Mutations in a minibinder designed against WDR31

The binder covered a patch of the eumetazoan protein WDR31 made up of β-strands and their connecting loops, near the C-terminal end of the sequence shown. All structures and changes in binding described here were predicted computationally, and none was observed experimentally.

Target sequence: MDVVTDICWVPGQQTVAQTGEDKVLKLWDARGLYVSCTFPQKQYIQTSCDVSRDGNYCLTTSNGFGGQGCEATLWDVRAMKAVCEYRGHRETASACAFLPPVLSQPLVATASHDCTVRIWDQNTQDCLCVQTLPVSGPLTALAGFDDASLCCSSFNTGVHLFHLDVTPEQKVNLIRKAQF

Starting 63-residue minibinder: GRPRLLKMPNAIILESADGRFLLLAVRDFKGNVRYFLYDKKTEESEKLTFEEYMKYFFEIMSE

The two are predicted to dock like this:
Amino acid sequence: MDVVTDICWVPGQQTVAQTGEDKVLKLWDARGLYVSCTFPQKQYIQTSCDVSRDGNYCLTTSNGFGGQGCEATLWDVRAMKAVCEYRGHRETASACAFLPPVLSQPLVATASHDCTVRIWDQNTQDCLCVQTLPVSGPLTALAGFDDASLCCSSFNTGVHLFHLDVTPEQKVNLIRKAQF
Amino acid sequence: GRPRLLKMPNAIILESADGRFLLLAVRDFKGNVRYFLYDKKTEESEKLTFEEYMKYFFEIMSE
Repeated sequence: MDVVTDICWVPGQQTVAQTGEDKVLKLWDARGLYVSCTFPQKQYIQTSCDVSRDGNYCLTTSNGFGGQGCEATLWDVRAMKAVCEYRGHRETASACAFLPPVLSQPLVATASHDCTVRIWDQNTQDCLCVQTLPVSGPLTALAGFDDASLCCSSFNTGVHLFHLDVTPEQKVNLIRKAQF
Repeated sequence: GRPRLLKMPNAIILESADGRFLLLAVRDFKGNVRYFLYDKKTEESEKLTFEEYMKYFFEIMSE
């Protein structure tokens, strides 16, 4: 029996994206309650997922360790295959999110047991920002808001709130706003 | 907009309909729960009693 790790709705469709301990991203037809798509299996458990607002892409994270298998993966829903990976976390990546459009480039965010939040250029896979949360323990969830606010939960130090800032030079910063 | 409720492993976060306020209930690793109202405009937070938290919760959810 495969354990479900995350579920998210595909916007505008009767479709649910699901990750699990079987190392697979699946799509479910919510009307008929059957698996409509199974993506290629990864080497590590897929820990979380998100779906882009246009429904064309999914994002998943992996439960590796020691820098291996700690990537996020971008999946093309129509092509039913991986497009690229976002690599840099040193421990399990535990949460991911597509961020609202900011200036001229699409951005994605990831959170990890390595106590960092990372912001990535979706198209180039460049890591544009690394925010360390000292003494936080493993980061456990991540959520973006339409106003470019970003919150992240941690095991030891509660909830951290940031604002995503992009300079005219396209430099990406996370500005700390609050901790709860 | 509409109020948005987010559930995290150790927190519940309620965003007001206009996006201005976050109402938070946060559980620490010892199991103690703390409650806050955060105003994104003033960038100030207020620690709440449970009764104040529930009052704000119903006010926001009734938006």

Each design was made from, and compared with, the best sequence up to that point, called the template.

L24R replaced a leucine on the binder's third strand that rested against target Val159 and Phe180. The variant was expected to bind far less tightly than the template. It could not be placed reliably on the target, so its contacts were unknown, but a long, charged side chain probably suited this hydrophobic spot poorly.

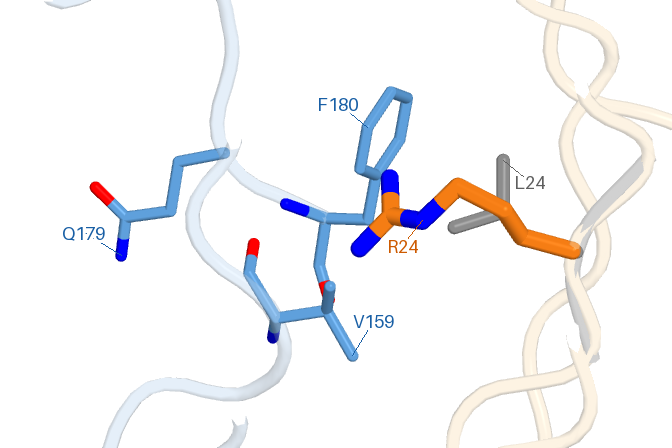
L24R overlaid on the template's pose, with the old side chain in gray, the new one in orange and target Val159, Gln179 and Phe180 in blue. Throughout, dashed lines are the polar contacts of just the one model drawn; the discussion ignores those that don't recur across predictions.

K40Y changed a binder loop lysine that formed a salt bridge with target Asp147. According to the prediction, the variant bound much worse than the template. Tyr40 hydrogen-bonded to target Ser149 and lay against it and Leu161, which apparently did not make up for the lost charge pair.

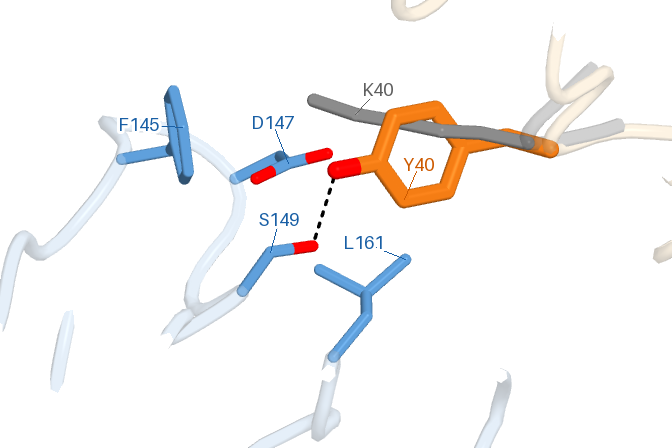
K40Y with target Phe145, Asp147, Ser149 and Leu161.

R34D reversed the charge of an arginine on the binder's fourth strand that hydrogen-bonded to the backbone of target Phe180. For this binder, the mutation was computed to be roughly neutral, and the template was retained. Asp34 had no lasting contact with the target, suggesting that the hydrogen bond had contributed little.

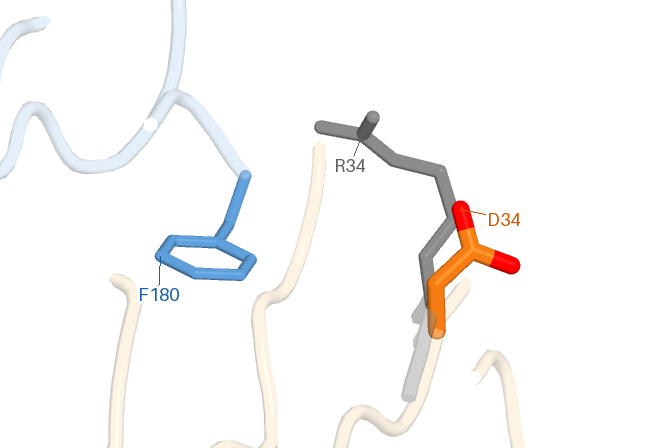
R34D with target Phe180.

V26A shortened a valine on the binder's third strand that contacted target Val159 and Phe180. The binder bearing V26A underperformed the template in predicted binding. Ala26 only grazed Phe180 and was probably too small to cover this hydrophobic patch.

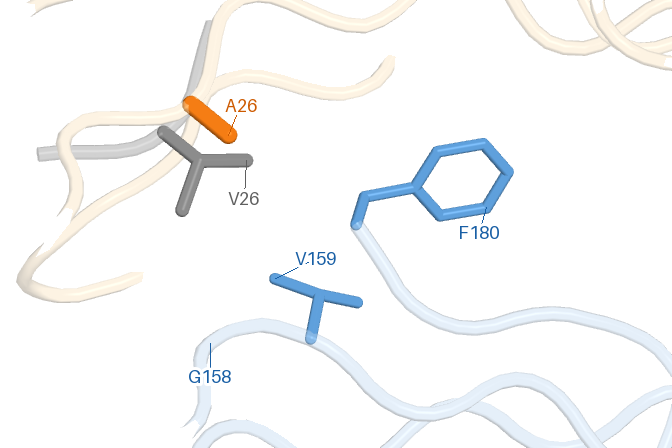
V26A with target Gly158, Val159 and Phe180.

F29L altered a binder loop phenylalanine in marginal contact with target Phe155 and Asn156. The variant was expected to bind more tightly than the template, and it became the new template. Leu29 settled against Phe155, perhaps because the smaller, flexible side chain fitted beside this target loop more easily than a rigid ring.

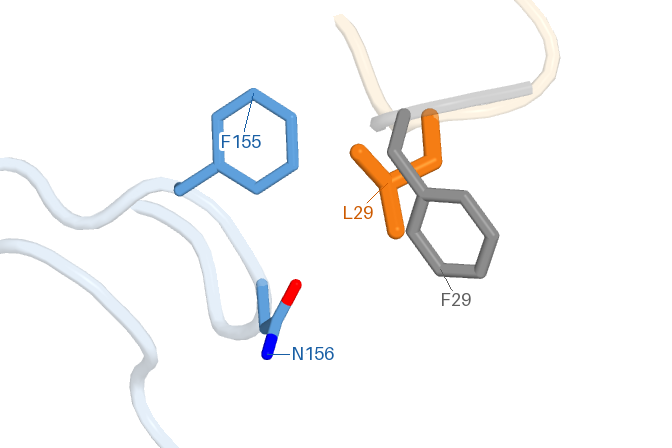
F29L with target Phe155 and Asn156.

M8Y/V26I enlarged two binder residues. Met8, on the first strand, lay against target Ala141, Leu142, Cys151 and Ser153, while Val26 met Val159 and Phe180. The prediction had this variant binding far worse than the template. Tyr8 lost Leu142, kept the other partners and hydrogen-bonded to the backbone of target Ala143, and Ile26 retained the valine's contacts. Binder Ile13 also reached target Val159, and binder Ser45 reached Phe180. The tyrosine ring may have fitted poorly in the methionine's site despite these additions, although the two mutations were not tested separately.

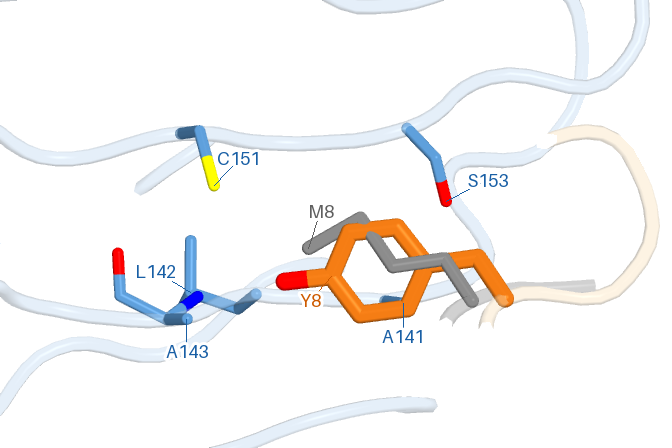
M8Y with target Ala141, Leu142, Ala143, Cys151 and Ser153.

A11N replaced an alanine on the binder's second strand that just brushed target Val159. The mutation was predicted to hinder binding severely. Asn11 leaned on Val159 and hydrogen-bonded to target Ser153. Elsewhere, binder Ile13 gained contact with target Cys151 and binder Arg34 bonded to the Phe180 backbone, but binder Asn10 lost its hydrogen bond to the backbone of target Ser154. That loss, or the cost of burying an amide beside a valine, may have outweighed the gains.

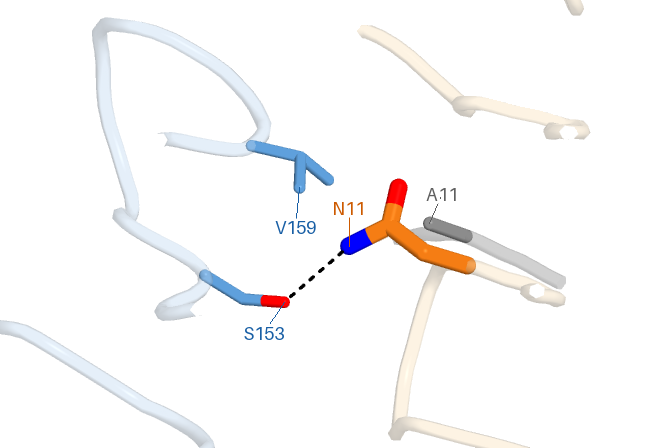
A11N with target Ser153 and Val159.

M8A truncated the binder methionine that spanned target Ala141, Leu142, Cys151 and Ser153. In computed binding, this design fell far short of the template. Ala8 made only glancing contact with target Thr140, Ala141 and Ser153. Binder Leu6 shifted from target Phe145 to Ala141 and Leu142, and binder Arg4 came against Phe145. The truncation seemed to leave a gap for which this rearrangement could not compensate.

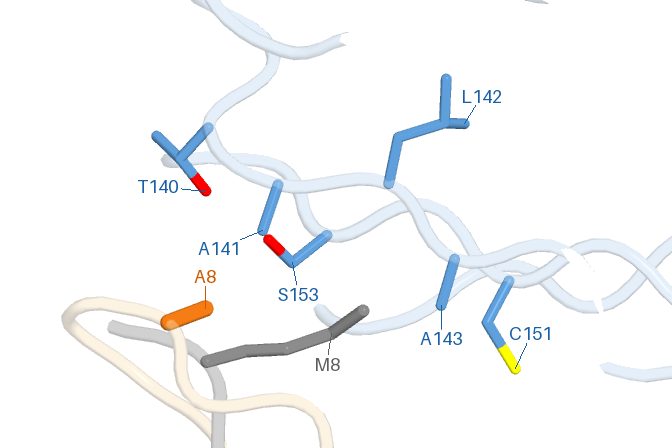
M8A with target Thr140, Ala141, Leu142, Ala143, Cys151 and Ser153.

L6V/S45T changed binder Leu6, which sat on the first strand against target Ala143 and Phe145, and Ser45, which scarcely reached target Phe180 from the fifth strand. The variant was expected to bind more tightly than the template, and both mutations were carried forward with F29L. Val6 kept the leucine's partners and Thr45 rested on Phe180, while binder Arg4 and Ile13 gained contact with target Phe145 and Cys151, respectively. Both new residues were β-branched, a shape that favors strands and may have steadied the binder's sheet, but neither could be credited alone.

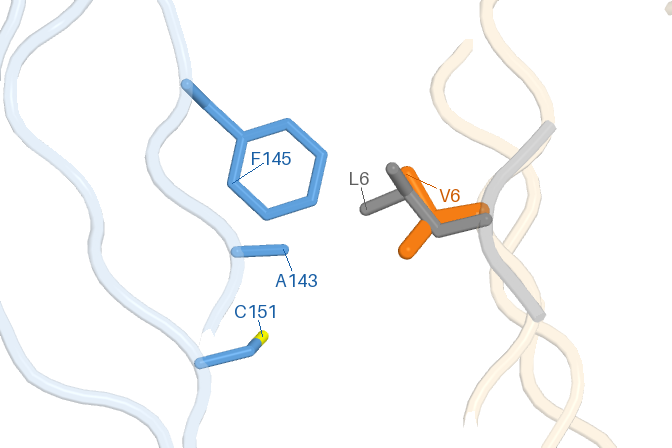
L6V with target Ala143, Phe145 and Cys151.

G19I/Y38L replaced a binder loop glycine that skimmed target Asp147 and a fourth-strand tyrosine that covered target Leu161, Ala178 and Phe180. According to the prediction, the variant bound worse than the template. Ile19 pressed against Asp147, binder Lys40 no longer packed against that aspartate, and Leu38 held only Phe180. Either the reduced hydrophobic coverage or the nonpolar group beside a carboxylate could have been responsible.

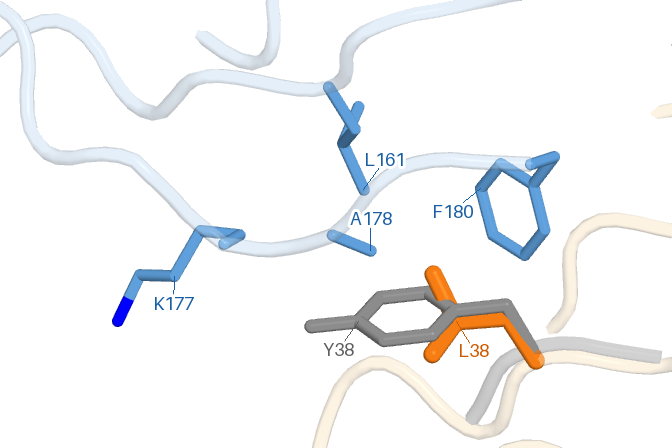
Y38L with target Leu161, Lys177, Ala178 and Phe180.

L24N substituted a polar residue of similar size for binder Leu24, which in this template contacted target Phe180. For this binder, the mutation greatly hindered modelled binding. Asn24 still touched Phe180, so the contacts alone did not explain the result. As with arginine at this position, the likely penalty was removing a polar group from water into nonpolar surroundings.

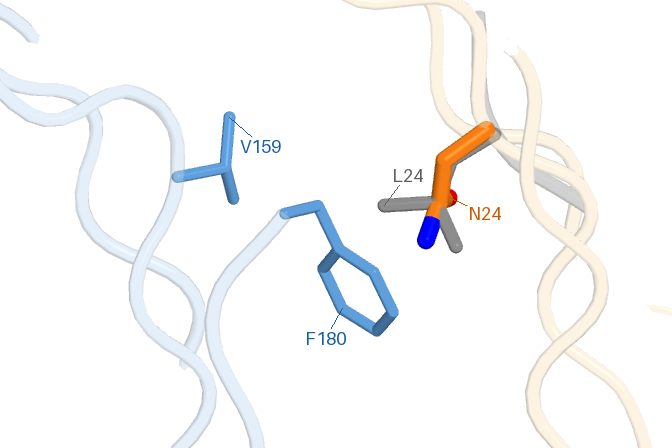
L24N with target Val159 and Phe180.

V26L/E43A lengthened binder Val26, which lay on target Val159 and Phe180, and removed a fifth-strand glutamate that formed a salt bridge with target Lys177. The binder bearing this pair was predicted to underperform the template. Leu26 kept the same partners, whereas Ala43 made no persistent contact. The missing salt bridge was a plausible cause, though a poorer fit of leucine could not be excluded.

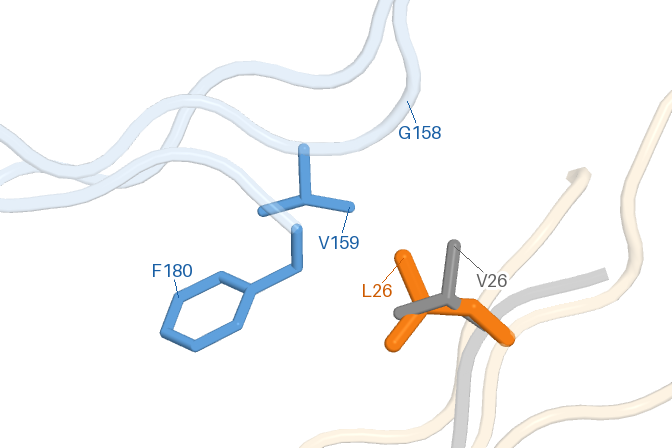
V26L with target Gly158, Val159 and Phe180.

R4A/M8I changed two residues on the binder's first strand. Arg4 hydrogen-bonded to the backbone of target Gly144 and lay against Phe145, and Met8 contacted target Ala141, Leu142, Ala143, Cys151 and Ser153. The variant was expected to bind much less tightly than the template. Ala4 no longer engaged the target, and Ile8 reached only Ala141. Binder Asn10 also lost its bond to target Ser154, and binder Val26 and Lys40 lost their packing against target Phe180 and Asp147, respectively. Weaker anchoring of this strand may have loosened the wider interface, with each mutation's share unresolved.

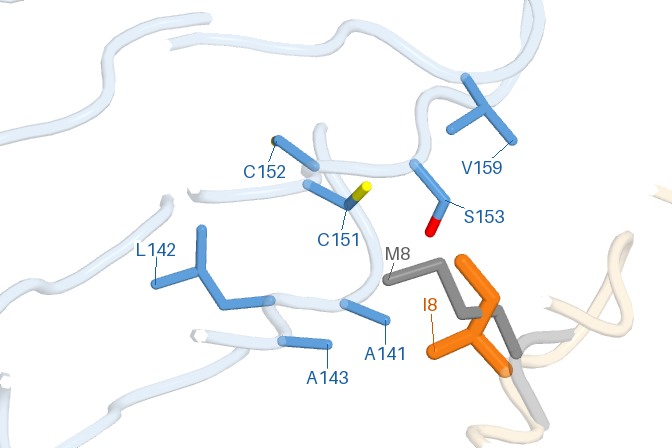
M8I with target Ala141, Leu142, Ala143, Cys151, Cys152, Ser153 and Val159.

F58E introduced a negative charge on the binder's helix, replacing a phenylalanine that had no sustained contact with the target. The prediction had the variant binding better than the template, and the mutation was kept. Glu58 did not engage the target either, so direct contacts offered no explanation. An effect on the binder's fold or overall charge was possible.

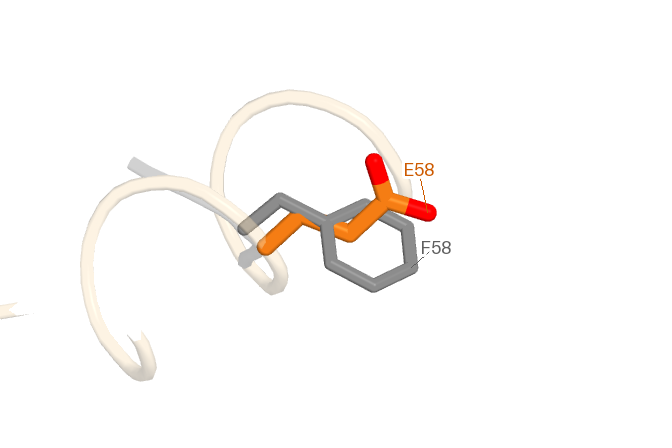
F58E, with no target residue near enough to be drawn.

L24V placed a smaller hydrophobic residue at binder position 24, where leucine met target Phe180. The mutation was computed to be about neutral for binding, and the template kept its leucine. Val24 maintained the contact with Phe180. Together with the arginine and asparagine variants, this suggested that nonpolar character mattered more here than exact size.

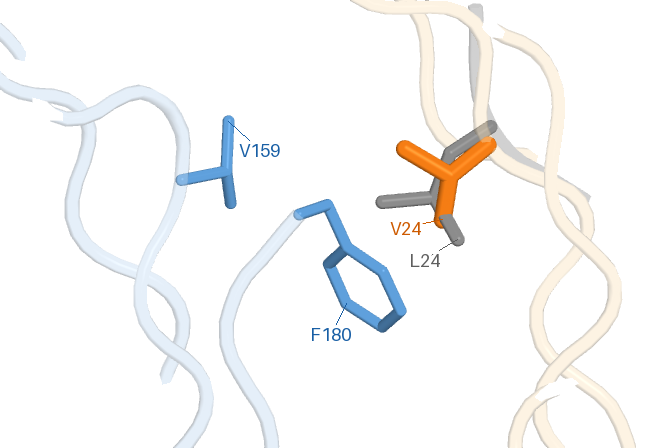
L24V with target Val159 and Phe180.

The best design overall carried L6V/F29L/S45T/F58E. It was predicted to bind far better than the starting minibinder, and its interface was modelled with confidence.

Final sequence: GRPRLVKMPNAIILESADGRFLLLAVRDLKGNVRYFLYDKKTEETEKLTFEEYMKYFEEIMSE

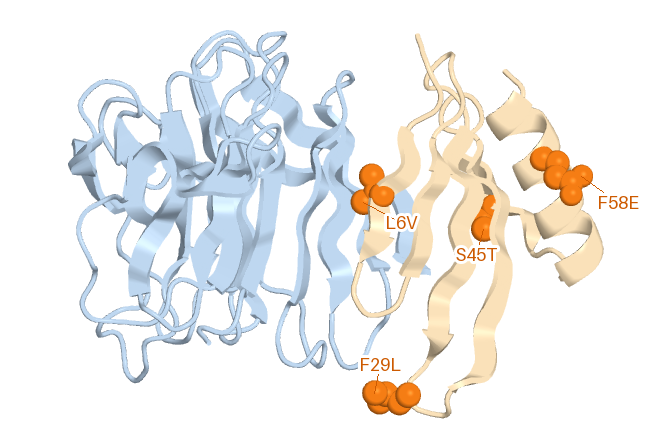
The final complex, with the target in pale blue, the binder in pale orange and the side chains of L6V/F29L/S45T/F58E as orange spheres.

Overall, the predictions favored a binder sheet presenting hydrophobic side chains to the target's strands. They preferred a long, flexible methionine at binder position 8, against target Ala141, Leu142, Cys151 and Ser153. Over the target's Val159 and Phe180 patch, they favored leucine or valine at position 24 and valine at 26, with leucine at 29 beside target Phe155. Lysine at 40 supplied a charged partner for target Asp147. Support for binder Arg4, Val6, Tyr38, Glu43 and Thr45 came only from paired mutations, while Arg34 appeared dispensable and Glu58 helped without a direct contact. The predictions argued against charged or polar residues at 24, asparagine at 11, alanine at 8 or 26 and tyrosine at 40, and less certainly against aromatic or β-branched residues at 8. Designs that gained a hydrogen bond while giving up an existing anchor fared poorly in predicted binding.